# Side-chain changes in a nanobody directed at a fungal DUF952 protein

The target was a DUF952 domain-containing protein from the fungal class Tremellomycetes, and the modelled site combined helical and loop residues.

Target sequence: MSQSPEYVYKVFPSASVDSRIEGKANRGHRFYFPQPIPASHEFFLCENDLQDGFVHMSTAEQVPGVLNRYFGDVPSVSILRIDYGRLSAFKRVTWDQASNGEKYPHLHGFLEGESVDSFKEIEKGQNPTWDASLKTISDWLK

Starting nanobody (VHH) sequence: DVQLQASGGGSVQAGGSLRLSCVASQNIDSFNAMGWYRQVPGSQRERVALIALGLTLYAGSVEGRFTISRDNAKNSIYLQMNNLKPEDSAVYYCRANVGREYWGQGTQVTVSS

Predicted complex (target, then binder):
């Protein structure tokens, strides 16, 4: 796993408001995903990001495990592809070991629209895992 | 190892005020998150206030009455609790995340009607 990948990824449920985010991130402000994404857009933190005090991100290779382990109960996700060079040039990213032994990228600041290269939305459908849906974006997830 | 020392609890009549303090054993400039949690017997610990990444967050039941603040020079966070209600009675815990979480010992707040 490279400490300087071209991209890192952030996964969000595609529904406009997650009750974990709204109820715990700020007082009634909804998290949502404007399109087109303004360069200055500041993404609100997911519950786990708030608890830990950094934004959890993933490499391309880590995304399938993250989806299957943590997003099995949501119908769709939006995945931001983030230009790592642009992000890490001005913001602190650490690579910290998780319980599975892998190092994951953690952003010690807010994710902003100017770092986002592109995004995809995929649905889980009736499949038992995200694997089938991930195939539809495999050329993008690199 | 980080040690957190919470203080400032006590007994107060409804409508009163208390100020909790939490002092860390080391510099808090780089702490990922710090906050206050509370617990009544038989219930799960609930988040009351949190500072993370420049944001402050409050439980809805304390919004407008409690204020969390941070003083890096004193390695401390505070919880100013105004207009206290009997339902605010609980043990209050300070928490920090510095790659892993650390908890202070609780301080009892008792609000009588």
């Amino acid at each position: 796993m490279s400490q300087s990948p071209e991209y890192v990824y952030k996964v969000f449920p595609s529904a406009s408001v997650d009750s974990r985010i709204e109820g715990k991130a700020n007082r009634g402000h909804r998290f949502y995903f404007p399109q087109p994404i303004p360069a200055s857009h500041e993404f609100f933190l997911c519950e786990n990001d708030l608890q830990d005090g950094f934004v959890h991100m993933s490499t391309a290779e880590q995304v399938p495990g993250v989806l299957n382990r943590y997003f099995g109960d949501v119908p769709s996700v939006s995945i931001l592809r983030i230009d790592y060079g642009r992000l890490s040039a001005f913001k602190r990213v650490t690579w910290d070991q998780a319980s599975n032994g892998e190092k994951y990228p953690h952003l010690h600041g807010f994710l902003e629209g100017e770092s986002v290269d592109s995004f995809k939305e995929i649905e889980k459908g009736q499949n038992p895992t995200w694997d089938a849906s991930l195939k539809t974006i495999s050329d993008w997830l690199k | 190892d980080v040690q957190l020392q919470a203080s400032g609890g006590g007994s107060v009549q409804a409508g009163g005020s208390l100020r909790l303090s939490c002092v860390a054993s080391q510099n808090i400039d780089s702490f990922n998150a710090m906050g206050w949690y509370r617990q009544v017997p038989g219930s799960q610990r609930e988040r009351v206030a949190l500072i993370a990444l420049g944001l402050t967050l409050y439980a809805g039941s304390v919004e407008g009455r409690f204020t969390i603040s941070r003083d890096n020079a004193k390695n401390s966070i505070y919880l100013q609790m105004n207009n206290l209600k009997p339902e605010d009675s609980a043990v209050y815990y300070c928490r920090a995340n510095v790659g892993r979480e650390y908890w202070g010992q609780g301080t009892q707040v008792t609000v009588s009607s």

The site comprised target E47, D49, L50, Q51 and D52 in helices, and S19, R20, E22, L45, G53, F54, V55, H108, G109 and F110 in loops. Numbering runs sequentially along each chain and follows no antibody scheme. All structures, and the effect of each change on binding, were computed rather than measured. Each candidate was built from and compared with the incumbent, the best design up to that point.

## L53I

Binder L53, in CDR2, was changed to its β-branched isomer, isoleucine. The starting design had no reliable placement on the target, so the leucine's contacts were unknown. Predicted affinity fell. The candidate could not be placed either, leaving no contacts to explain the result.

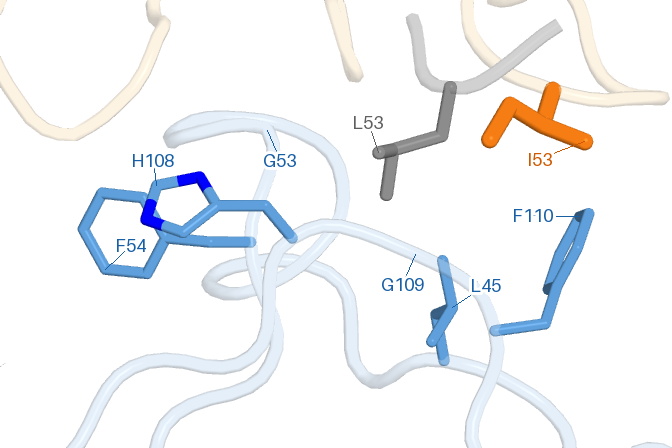
Binder change L53I, with the old side chain in gray, the new one in orange and target residues, including L45, G53 and G109, in blue. The close-ups each come from a single predicted structure, whose polar contacts are dashed; the text follows the consensus of the predictions, so the two can differ.

## N32T

In CDR1, binder N32, whose partners were likewise unknown, became threonine. The model rated this candidate less likely to bind than the starting design. Its position remained uncertain, and no structural reason could be assigned.

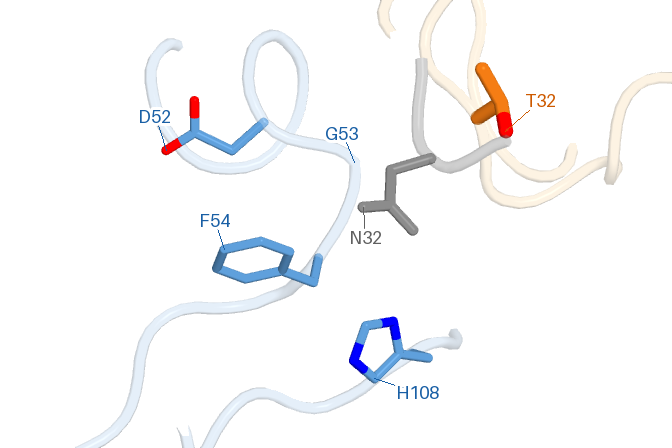
N32T beside target D52, G53, F54 and H108.

## N97Y

Tyrosine replaced binder N97, a CDR3 residue with no assignable contacts. Predicted affinity rose sharply, and the candidate became the incumbent. The nanobody now adopted a defined pose, with Y97 lying against target D52 and F54. The aromatic ring probably supplied a packing surface that the small, polar asparagine lacked.

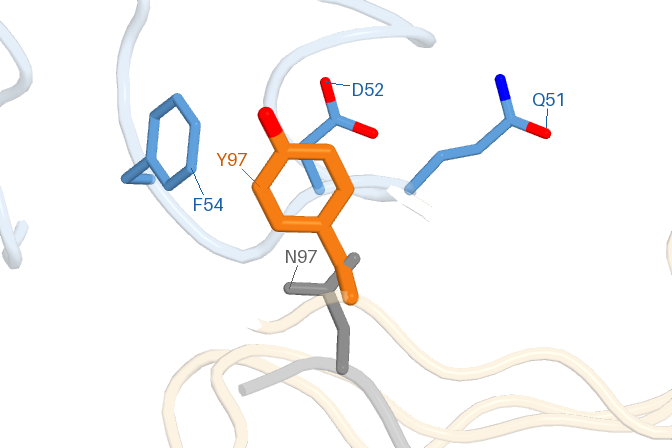
N97Y with target Q51, D52 and F54.

## L50Y and Y97V

Binder L50 in CDR2, which touched target L50, became tyrosine, while Y97, which rested on target D52 and F54, became valine. Predicted affinity decreased.

Binder Y50 kept the leucine contact and hydrogen-bonded to the backbone of target L50 and Q51, and binder L53 gained contact with target H108. However, V97 reached target D52 without F54, and binder R95 lost its salt bridge to D52. These losses may have outweighed the gains, although the two changes were not separated.

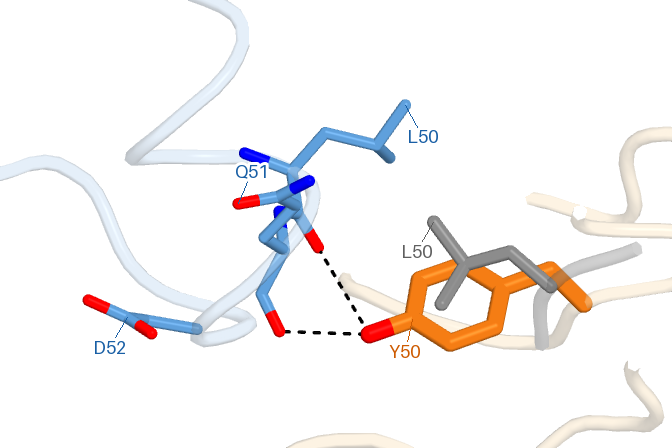
L50Y next to target L50, Q51 and D52.

## N32F and R95K

This candidate put phenylalanine at binder position 32 and lysine at position 95 in CDR3. N32 had packed against target G53 and F54 and hydrogen-bonded to H108. R95 had touched target Q51, hydrogen-bonded to its backbone and formed a salt bridge with D52.

Predicted affinity fell steeply, and no dependable pose remained. Phenylalanine cannot reproduce the amide's hydrogen bond, and lysine keeps arginine's charge without its spread of donors, so either change could have contributed.

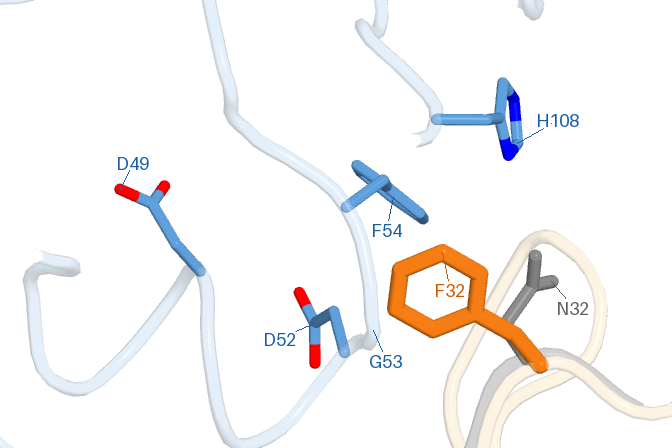
N32F laid onto the earlier design's pose, near target G53, F54 and H108.

## L57A and Y97M

Binder L57, a CDR2 residue contacting target R20 and L50, was shortened to alanine, and methionine replaced the Y97 ring beside target D52 and F54. By the model, the candidate was far less likely to bind. It could not be positioned with confidence, perhaps because packing had been reduced in separate parts of the interface at once.

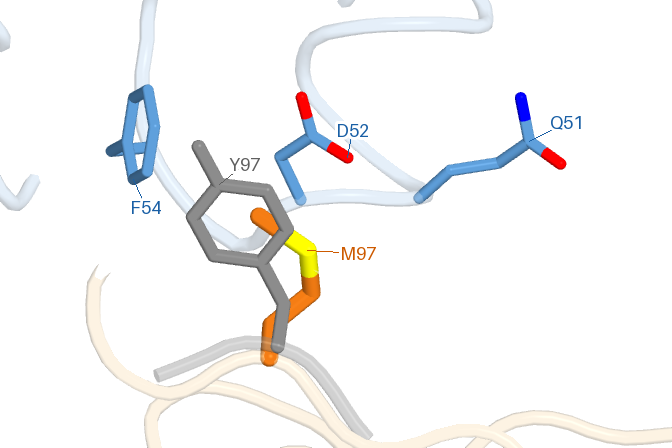
Y97M superimposed on the earlier pose, with target Q51, D52 and F54.

## L53A and Y97L

Alanine replaced binder L53, which lay against target L45, G53 and G109, and leucine replaced Y97, the partner of target D52 and F54. A large decrease in predicted affinity followed, with no reliable pose. Lost nonpolar bulk at 53, the missing ring at 97, or both could account for it.

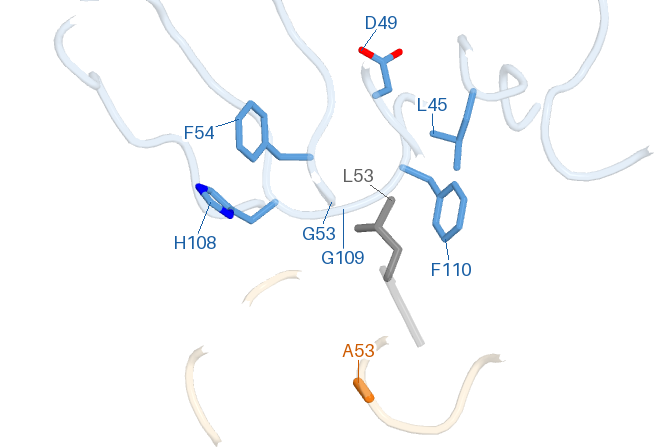
L53A overlaid on the earlier pose, near target L45, G53 and G109.

## A59Y and R95K

Binder A59 in CDR2, which had no persistent target contact, became tyrosine, and R95, which engaged target Q51 and D52, became lysine. Predicted affinity dropped markedly and the placement became uncertain. Both candidates carrying R95K had now fared this way, which cast suspicion on lysine, though neither tested it alone.

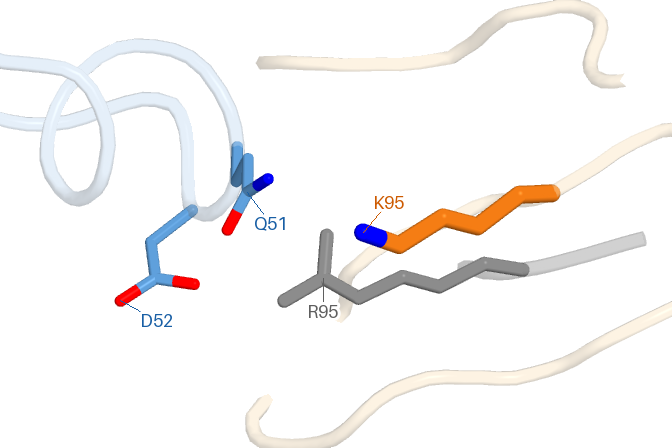
R95K with target Q51 and D52.

## L53N and L57V

Binder L53, adjoining target L45, G53 and G109, was changed to asparagine, and L57, adjoining target R20 and L50, to valine. The model judged binding much less likely and found no convincing pose. A polar amide may have been poorly suited to the largely nonpolar contact made by position 53.

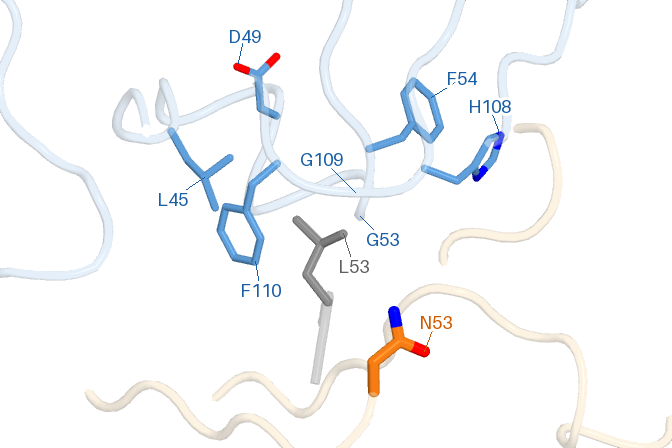
L53N laid onto the earlier pose, among target residues including L45, G53 and G109.

## L53F and L57V

The same binder leucines, with the same contacts, became phenylalanine at 53 and valine at 57. Predicted affinity increased, and both changes joined N97Y in the incumbent.

F53 retained target L45, G53 and G109 and extended to D49, L50, F54, V55 and F110. Binder V57 kept target L50 but lost R20, while binder N32 gained a hydrogen bond to the backbone of target G53. This candidate differed from the preceding one only at 53, so phenylalanine was clearly preferred to asparagine, probably because it filled the site more fully. The valine's own effect was not isolated.

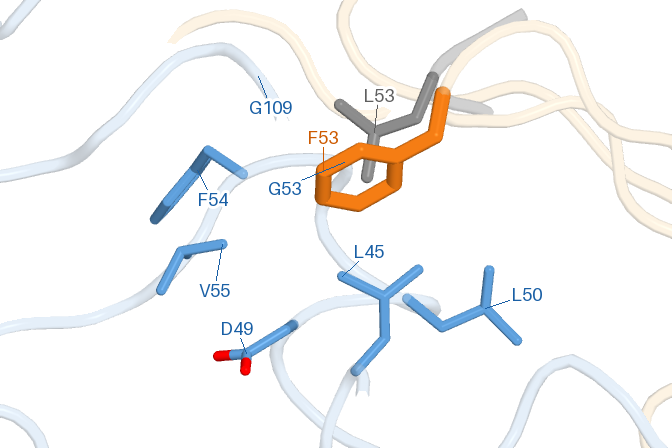
L53F with target L45, D49, L50, G53, F54, V55 and G109.

## R95V

Valine replaced binder R95, the residue bonded to the target's Q51 backbone and D52 carboxylate. Predicted affinity fell. V95 made no lasting target contact, and the nanobody took a different pose. This single change suggested that arginine's reach and polar bonds helped to orient the binder.

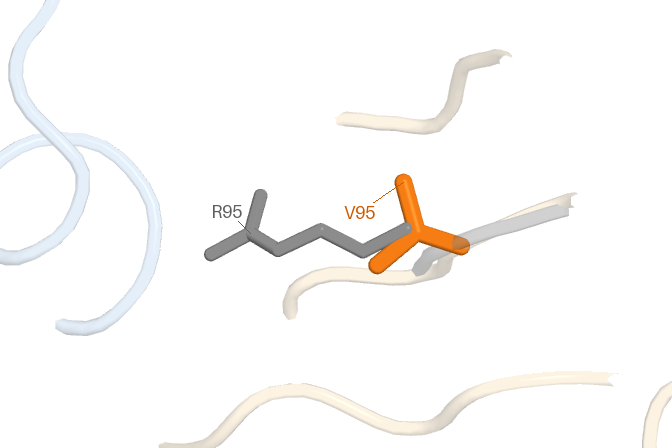
R95V, with the old binder laid onto the new pose and no target residue near enough to draw.

## N32Y

Binder N32 became tyrosine; the asparagine had touched target G53 and F54 and hydrogen-bonded to H108 and the G53 backbone. The decrease in predicted affinity was large, and no trustworthy pose emerged. Tyrosine can form hydrogen bonds, but its ring was probably too long and bulky to reproduce those of the compact amide.

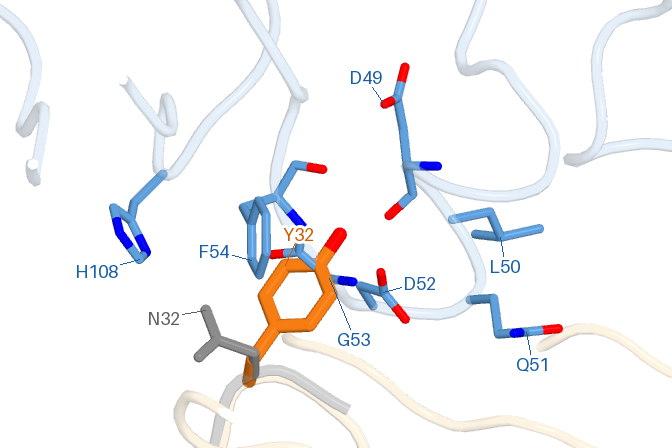
N32Y superimposed on the earlier pose, near target D52, G53, F54 and H108.

## Y58Q

Glutamine replaced binder Y58, a CDR2 residue without a consistent target partner. Predicted affinity was essentially unchanged, and the incumbent was retained. Q58 also made no stable contact, consistent with a side chain lying outside the main interface.

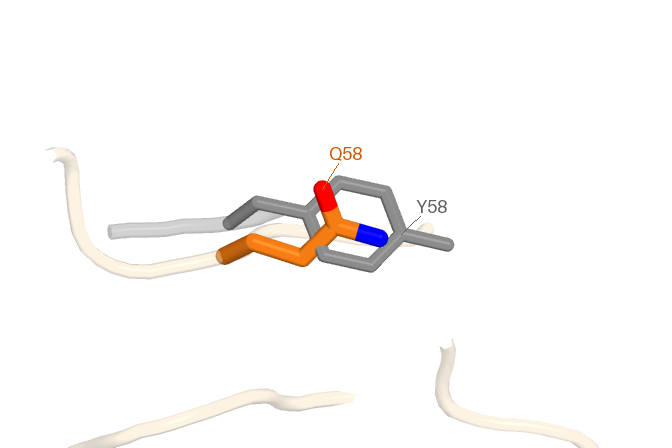
Y58Q, with no target residue close enough to be shown.

## L50I

Binder L50, in contact with target L50, was changed to isoleucine. The model found this candidate more likely to bind, and it became the incumbent.

I50 packed against target Q51 as well as L50. Elsewhere, binder R47 met target L50, binder V57 reached target R20, and the backbone of binder G60 hydrogen-bonded to target E22, although binder N32 lost its bond to the target G53 backbone. The altered branching may have let this face of the nanobody settle more closely.

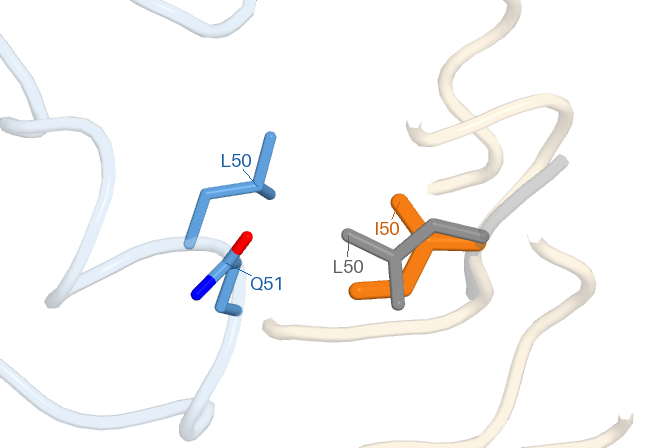
L50I beside target L50 and Q51.

## Y58R

Binder Y58, which now grazed target E22, became arginine. Predicted affinity stayed about level, so the change was not kept. Despite its complementary charge, R58 also only brushed E22, and the contacts of binder R47 with target L50 and binder G60 with target E22 disappeared. Those contacts were apparently not decisive.

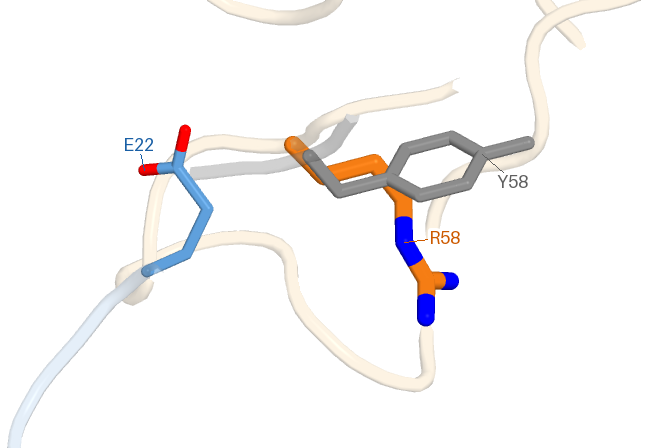
Y58R with target E22.

## F53S and Y97V

Serine replaced binder F53, which nestled among target residues including L45, F54 and F110, and valine replaced Y97, which lay on target D52 and F54. Predicted affinity decreased greatly, and the complex could no longer be modelled reliably. Removing both rings probably stripped away much of the packing, though their shares could not be separated.

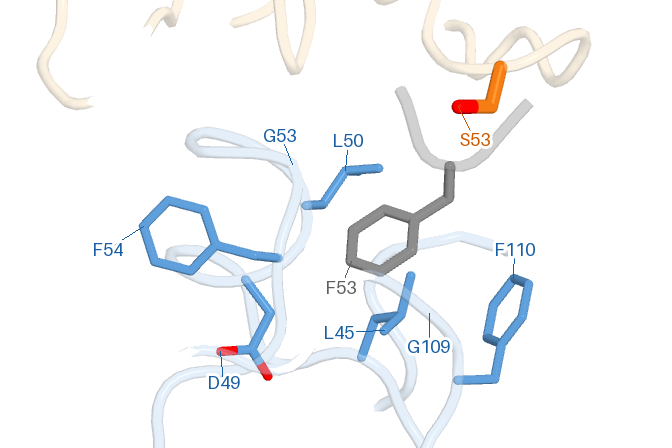
F53S overlaid on the earlier pose, near target L45, L50, F54 and F110.

## V57S

Binder V57, which rested against target R20 and L50, was changed to serine. The candidate was far less likely to bind, according to the model. S57 made only glancing contact with target L50, binder R47 lost its packing on that leucine, and binder F53 lost target D49 and V55. A small polar residue here appeared to loosen the interface well beyond its own position.

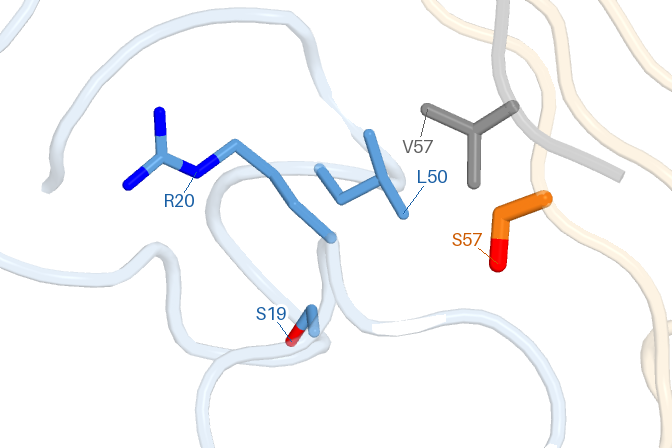
V57S with target S19, R20 and L50.

## The resulting design: L50I, L53F, L57V and N97Y

Best design overall: DVQLQASGGGSVQAGGSLRLSCVASQNIDSFNAMGWYRQVPGSQRERVAIIAFGLTVYAGSVEGRFTISRDNAKNSIYLQMNNLKPEDSAVYYCRAYVGREYWGQGTQVTVSS

Its predicted affinity was far higher than that of the starting nanobody, and its interface was modelled with moderate confidence.

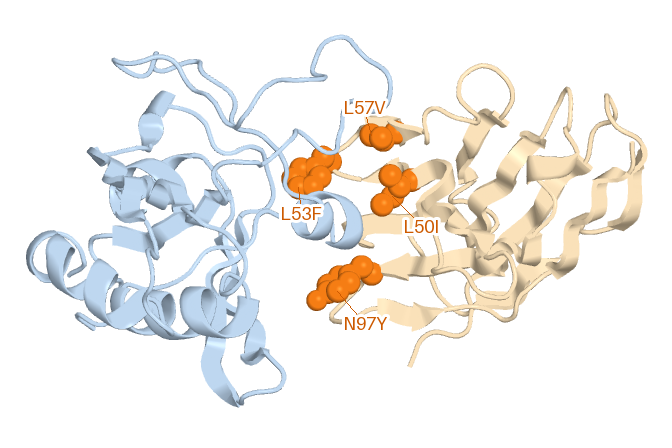
The whole final complex, with the target in pale blue, the binder in pale orange and side chains that differ from the start as orange spheres.

## What the predictions favored

The predictions favored aromatic side chains at two binder positions: phenylalanine at 53, among target L45, F54, F110 and their neighbors, and tyrosine at 97, against target D52 and F54. Around target L50 they favored branched aliphatic residues, here binder I50 and V57.

Polar anchoring came from binder R95, at target Q51 and D52, and binder N32, at target H108. Binder framework residue R47 formed salt bridges with target E22 and E47 but was never varied. Binder position 58 accepted glutamine or arginine without predicted benefit.

The predictions argued against threonine or aromatic rings at binder position 32, serine at 57 and replacement of R95. Small or polar residues at 53 and nonaromatic residues at 97 were also disfavored, although most of that evidence came from paired changes.